Side-chain swaps in a minibinder against BamD

The target is outer membrane protein assembly factor BamD from an unclassified Syntrophorhabdus.

Target sequence: MYLAAFGCAVPERTVDAPQETVQVTSDARRNLSEARRLIALGNYELSLRISEGVLAGPAGPSHGDEALFIMGLIFAHPGNQNRDYQRSIAFFKRLNREYPYSPLKEQARTWTEVLEENMKLKRASAEAREENARLKQIIEQSKKVDIEIEEKKREEKR

Starting binder: SAKEELKDWLVPNILKGMNNGDDPDYIEYLSSIFQQASKAPDDPAIIGKLLEKADKAVEAAEAANQ

Predicted complex (target, then binder):
Amino acid sequence: MYLAAFGCAVPERTVDAPQETVQVTSDARRNLSEARRLIALGNYELSLRISEGVLAGPAGPSHGDEALFIMGLIFAHPGNQNRDYQRSIAFFKRLNREYPYSPLKEQARTWTEVLEENMKLKRASAEAREENARLKQIIEQSKKVDIEIEEKKREEKR
Amino acid sequence: SAKEELKDWLVPNILKGMNNGDDPDYIEYLSSIFQQASKAPDDPAIIGKLLEKADKAVEAAEAANQ
Repeated sequence: MYLAAFGCAVPERTVDAPQETVQVTSDARRNLSEARRLIALGNYELSLRISEGVLAGPAGPSHGDEALFIMGLIFAHPGNQNRDYQRSIAFFKRLNREYPYSPLKEQARTWTEVLEENMKLKRASAEAREENARLKQIIEQSKKVDIEIEEKKREEKR
Repeated sequence: SAKEELKDWLVPNILKGMNNGDDPDYIEYLSSIFQQASKAPDDPAIIGKLLEKADKAVEAAEAANQ
């Protein structure tokens, strides 16, 4: 092992790209840490704006997966009055599509499946409520007909 | 609206502070004002007080960075 070969890894190679990349990565990491903290504090809109900035900025290739993951969490969060499962799923699916080697890919897929199942169950529940209301209306109409038949029978036996 | 204008003004200042490595308490203070604006009624008197607090803090932070 040639750790003493610092000449090959001179820290000051005067390659601005490595230093700029370190600063960009450090800023992105800091911003996304704050975005996660803001979710816990219920500051969803600020968290969203910060995450969007990381995704759209120079750290998008290296940190856009975490930014998309946070955006998915924001719109799935039960405390968020602007909660939107369709938008949440869109962010998680975008993560899986654009960052196929992300360590977050499995979690994003799981979130997508849970949210899609939740939406399916909500639709099924709504359909069941509509059917119950329709059946109740049929029962009430049937009661009206029975009363009318009984009244006609009394009139005809006269 | 007054509250949306305040929030639009706050975001770049919060990001600038975070990227400059400004005091975490200052960043949290601005972030709390952003959240207060989101929850507040869109009343110019209420929003104006929030703006005054935020503007004073931003001015102090900018002076410290000079």

All structures and effects described here are computed predictions rather than measurements.

The first design carries K7L in helix 1. The starting binder cannot be placed reliably on the target, so K7 has no assignable partners. The variant is predicted to bind less avidly than the start, which remains the baseline. Its placement is also uncertain, so contacts offer no explanation.

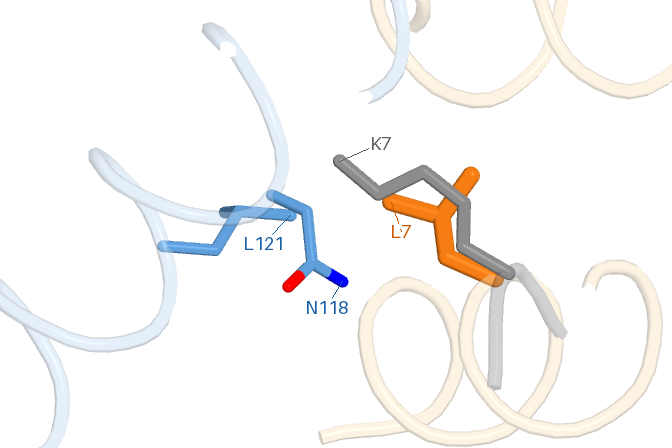
K7L near target N118 and L121, with the old binder overlaid on the new pose, the old side chain gray, the new one orange and target residues blue. The close-ups each come from a single predicted structure, whose polar contacts are dashed; only those that persist from model to model count as bonds in the text.

F34I replaces an aromatic residue in helix 2, again with no defined partners. Taken alone, this variant is expected to bind less tightly than the baseline. The binding mode stays unresolved, and F34 is kept.

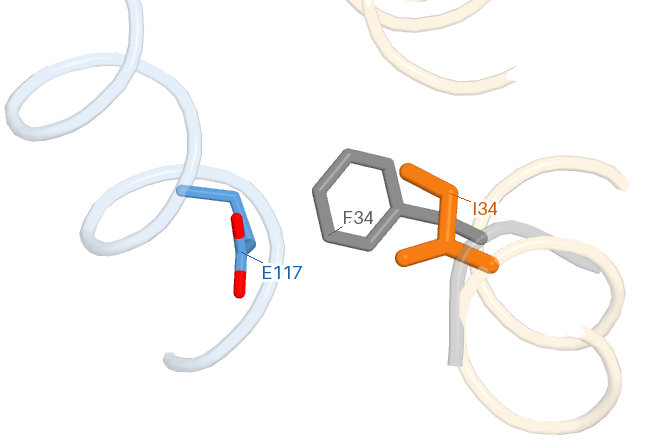
F34I near target E117, with the old binder overlaid on the new pose.

S38E exchanges a small helix 2 serine, its contacts likewise unknown, for an acid. Relative to the baseline, the swap makes the predicted interaction far stronger. The binder now adopts a well-defined pose, with E38 against target E45. Neighboring negative charges should repel, so this contact does not explain the gain. S38E joins the baseline.

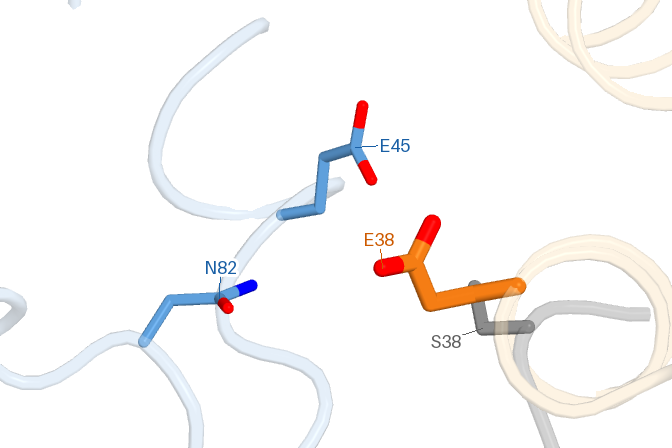
S38E with target E45 and N82.

I14A trims a helix 1 side chain that rests on target L46. The swap is predicted to be highly unfavorable for binding. The pose becomes uncertain, probably because alanine is too small to maintain this hydrophobic contact.

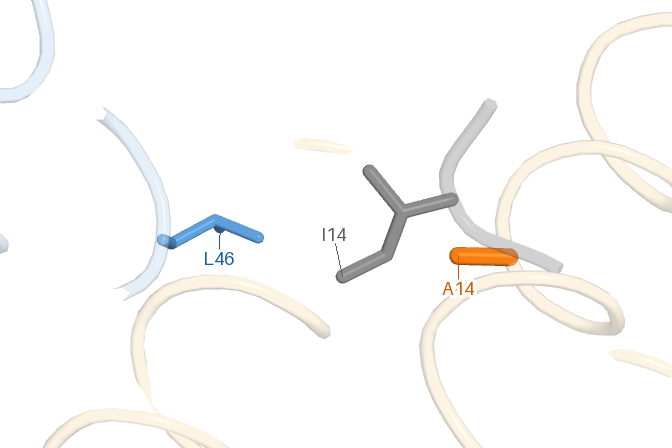
I14A beside target L46, with the variant overlaid on the earlier pose.

V11Q puts an amide in place of a helix 1 valine that lies against target R49. Compared with the baseline, this binder shows a large loss of computed affinity. It no longer docks reliably, suggesting that the site needs a compact, nonpolar side chain.

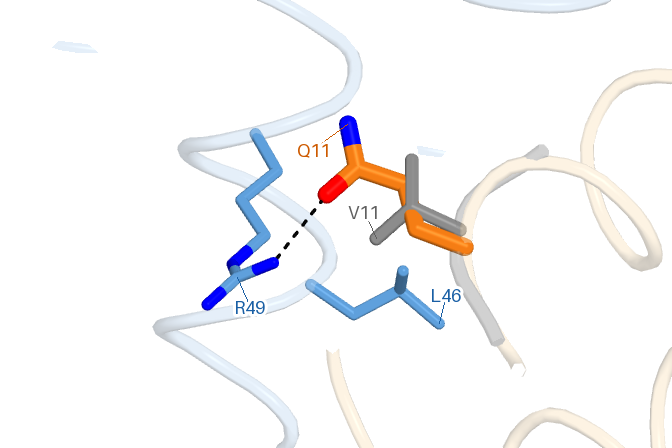
V11Q with target L46 and R49.

M18L alters a helix 1 residue touching target N31 and E34. The variant is predicted to bind more avidly than the baseline. L18 keeps both partners and adds target R30, and its less flexible side chain may also cost less to immobilize. The swap is carried forward.

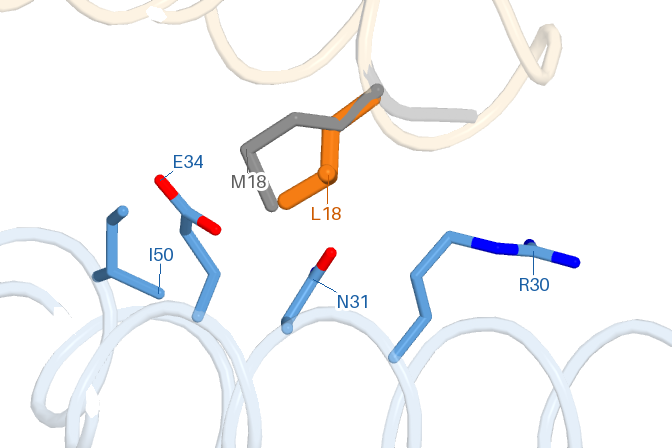
M18L with target R30, N31, E34 and I50.

E4Q neutralizes a helix 1 glutamate that forms a salt bridge with target R49. On its own, it is expected to leave the binder attached far less tightly than the baseline. Q4 only grazes that arginine, although binder L18 gains a backbone hydrogen bond to target R30. Since glutamine is nearly the same size as glutamate, the missing charge is the likely cause.

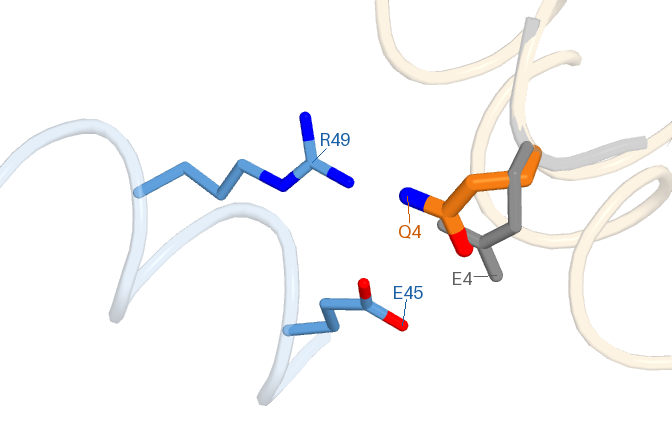
E4Q with target E45 and R49.

L15V shortens a helix 1 residue packed against target I50. Relative to the baseline, it makes the modelled interaction stronger. V15 only brushes target N31 and I50, but binder L18 and N19 gain backbone hydrogen bonds to target R30, and N19 also bonds to target N31. Binder E28 loses its salt bridge with target R37. The smaller side chain may let this end of the helix settle closer. L15V enters the baseline.

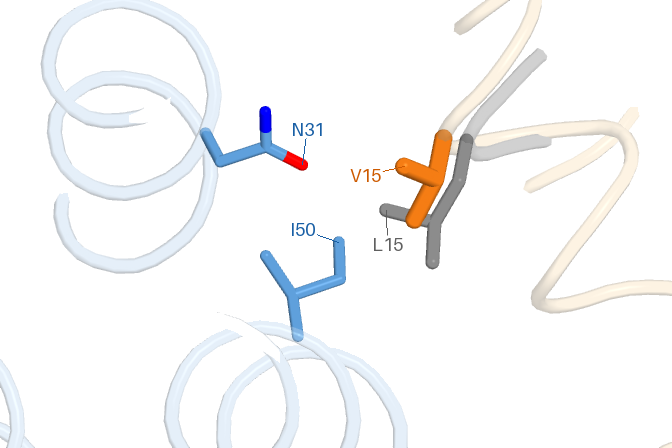
L15V with target N31 and I50.

V11E returns to the valine lying against target R49, this time with an acid. The swap is computed to be strongly unfavorable for binding. E11 keeps the packing and adds a salt bridge to that arginine, while binder K7 meets target E45, so the contacts do not explain the loss. Together with V11Q, the result suggests that shielding a polar group from water here costs more than an ion pair repays.

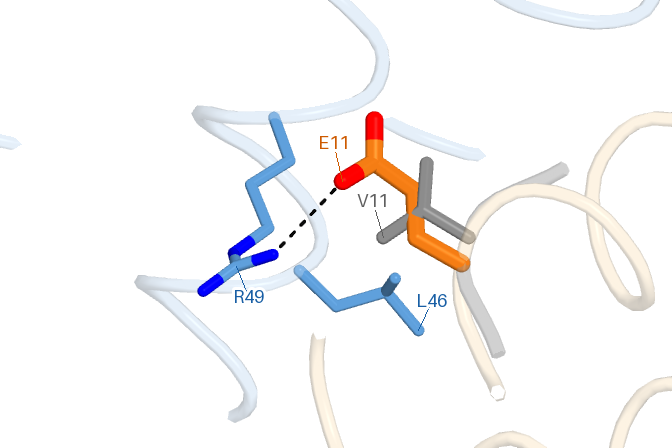
V11E with target L46 and R49.

N19A removes the amide from a helix 1 residue that touches target D27, hydrogen-bonds to target N31 and makes a backbone hydrogen bond with target R30. Against the baseline, this design shows a loss of predicted affinity. A19 merely skims target Q23, D27 and R30, and the missing hydrogen bonds probably account for the decline.

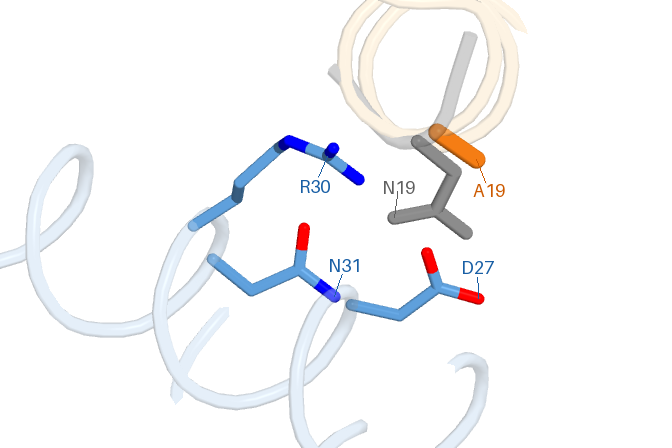
N19A with target D27, R30 and N31.

E38D shortens the helix 2 acid beside target E45. The variant is predicted to bind about as well as the baseline. D38 leans on the same residue, so either acid appears to serve. E38 stays.

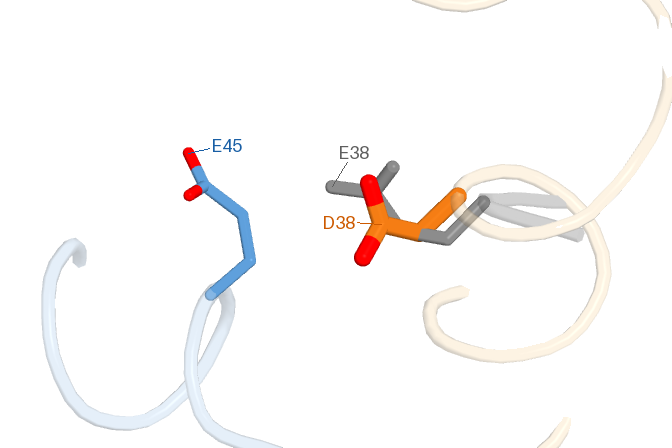
E38D with target E45.

K53E reverses a charge in helix 3, where the lysine has no lasting contact with the target. Taken alone, the variant is expected to bind about as tightly as the baseline. E53 also lacks a partner, which probably explains the tolerance. The salt bridge from binder E28 to target R37 returns without evident benefit, and the swap is not kept.

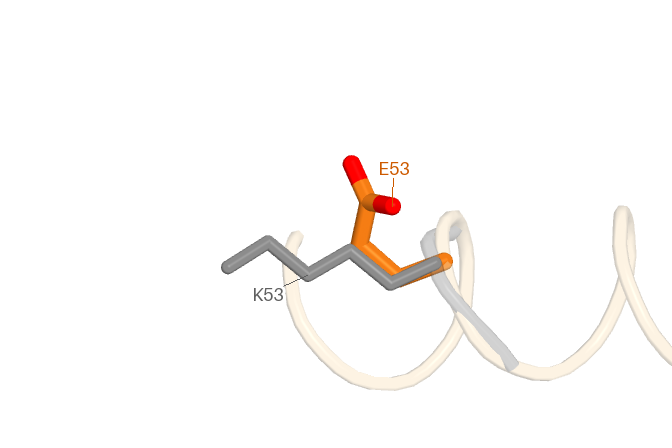
K53E, with no target residue close enough to be drawn.

F34K puts lysine in place of the helix 2 ring that now sits against target E45, L46 and R49. Relative to the baseline, it makes the predicted interaction far weaker. No dependable pose remains. A flexible, charged chain presumably cannot replace the broad aromatic surface, a reading consistent with the earlier, structurally uncertain F34I result.

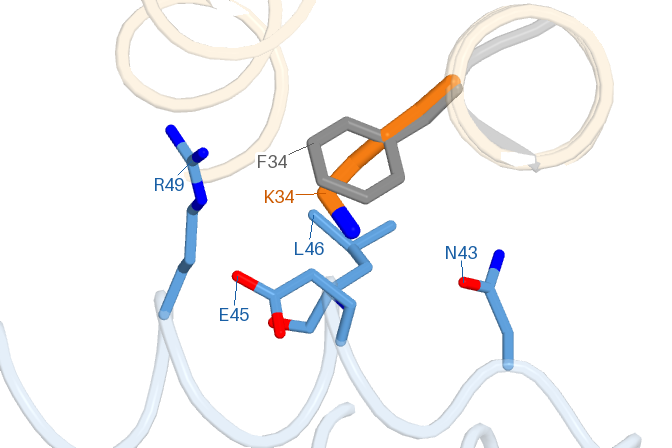
F34K with target N43, E45, L46 and R49, the variant overlaid on the earlier pose.

N20R lengthens a helix 1 residue that just reaches target R30. The swap is expected to be neutral for binding. R20 makes the same glancing contact, apparently too peripheral for its charge to matter, and N20 is retained.

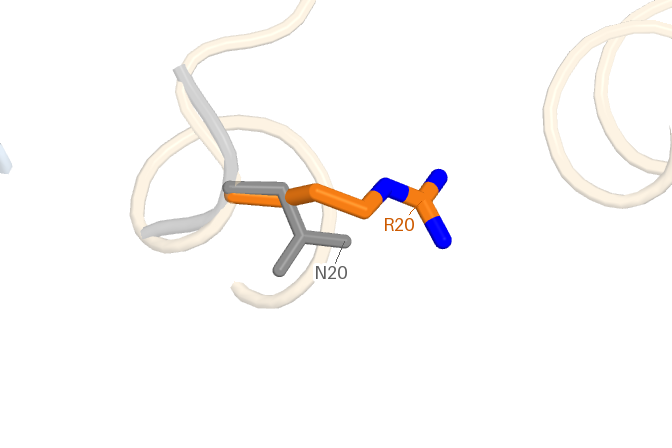
N20R, with no target residue near enough to be shown.

I27E places an acid in helix 2, where isoleucine lightly touches target E34. Compared with the baseline, this binder shows a steep loss of modelled affinity. Its position on the target becomes unclear. Repulsion from that glutamate is one plausible cause, and disturbed packing within the binder is another.

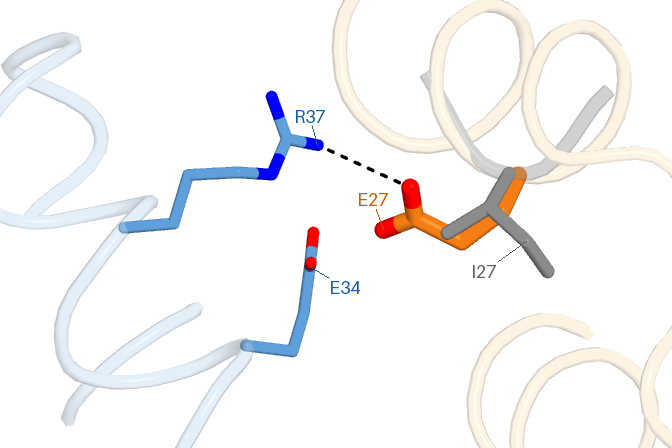
I27E with target E34 and R37.

V15N introduces a polar side chain where valine brushes target N31 and I50. The variant is predicted to bind far less avidly than the baseline. N15 still grazes target I50, but binder N19 loses its hydrogen bond to target N31. Considered alongside leucine and valine, asparagine suggests that this position should be nonpolar as well as small.

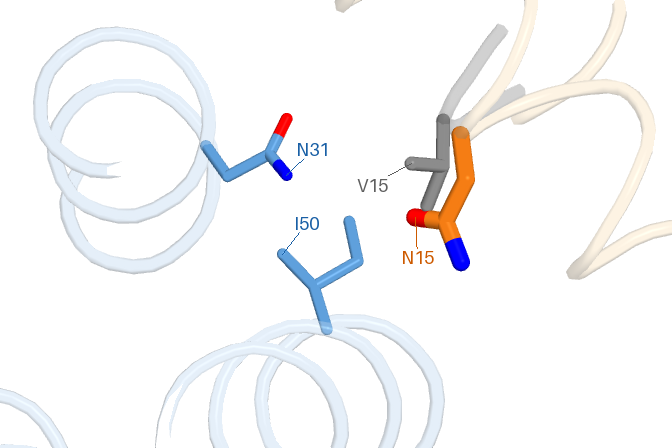
V15N with target N31 and I50.

G17A adds a methyl group at a helix 1 position with no consistent target partner. By itself, the variant is expected to bind about as tightly as the baseline. A17 also stays out of the interface, so any helix stabilization from alanine seems to matter little. G17 remains.

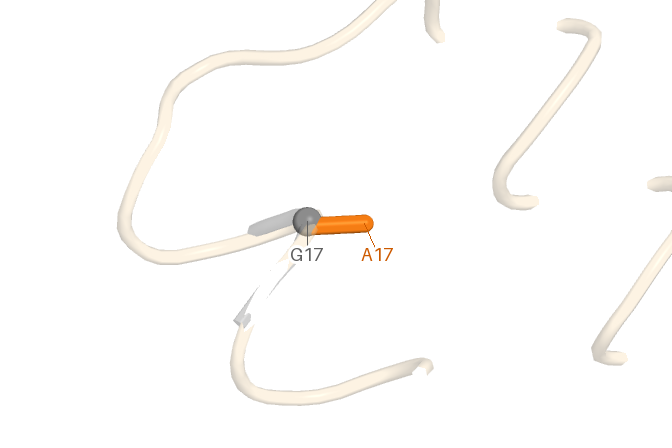
G17A, with no target residue close enough to appear.

E28H replaces a helix 2 glutamate in marginal contact with target R37. Relative to the baseline, it makes the computed interaction neither stronger nor weaker. H28 packs against and hydrogen-bonds to that arginine. Binder I27 and S31 engage target E34, by packing and a hydrogen bond respectively, and binder Q35 bonds to the backbone of target L41. Binder L18, however, loses its backbone hydrogen bond to target R30. The gains and the loss may cancel, and the swap is not adopted.

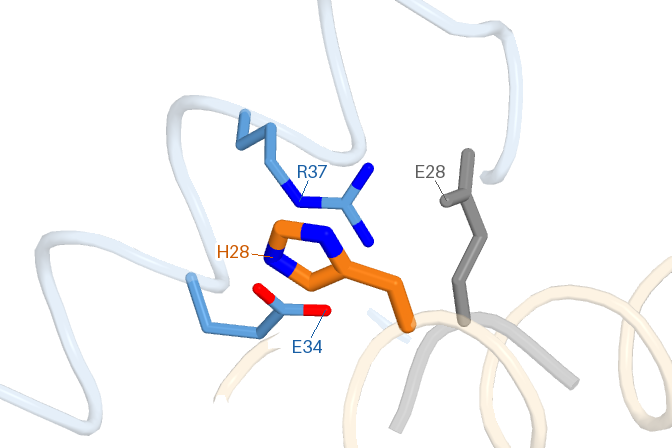
E28H with target E34 and R37.

The best design combines S38E, M18L and L15V. It has a confidently modelled interface and is predicted to bind far better than the start.

Final binder: SAKEELKDWLVPNIVKGLNNGDDPDYIEYLSSIFQQAEKAPDDPAIIGKLLEKADKAVEAAEAANQ

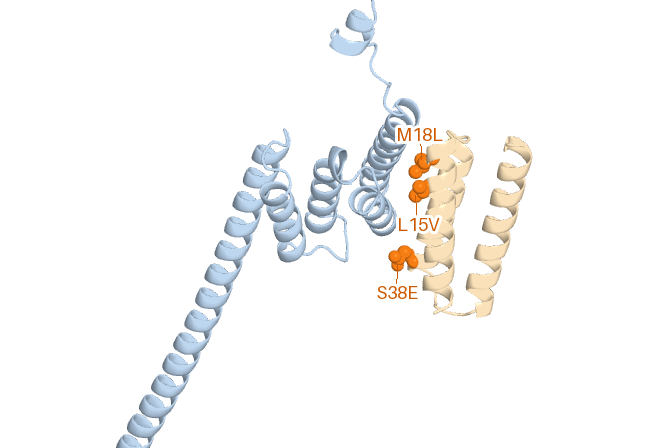
The final complex, with the target pale blue, the binder pale orange and the side chains changed by L15V, M18L and S38E as orange spheres.

The predictions favor a binder that covers target L46 and R49 with nonpolar side chains from helices 1 and 2: a compact valine at position 11, a larger isoleucine at 14 and an aromatic ring at 34. Beside this patch, binder E4 and D8 form salt bridges with target R49, though only the charge at 4 is tested. Position 38 favors an acid, either glutamate or aspartate, despite the nearby target E45. Near target R30 and N31, the preferred binder residues are a small, nonpolar valine at 15, leucine at 18 and a hydrogen-bonding asparagine at 19. Binder S31 and Q35, also untested, add hydrogen bonds to the target loop at N43 and G42.

Binder positions 17, 20, 28 and 53 tolerate the swaps tried. The predictions argue against polar side chains at 11 and 15, even when a salt bridge can form, and against trimming 14 or 19 to alanine, neutralizing 4, placing an acid at 27 or giving up the ring at 34.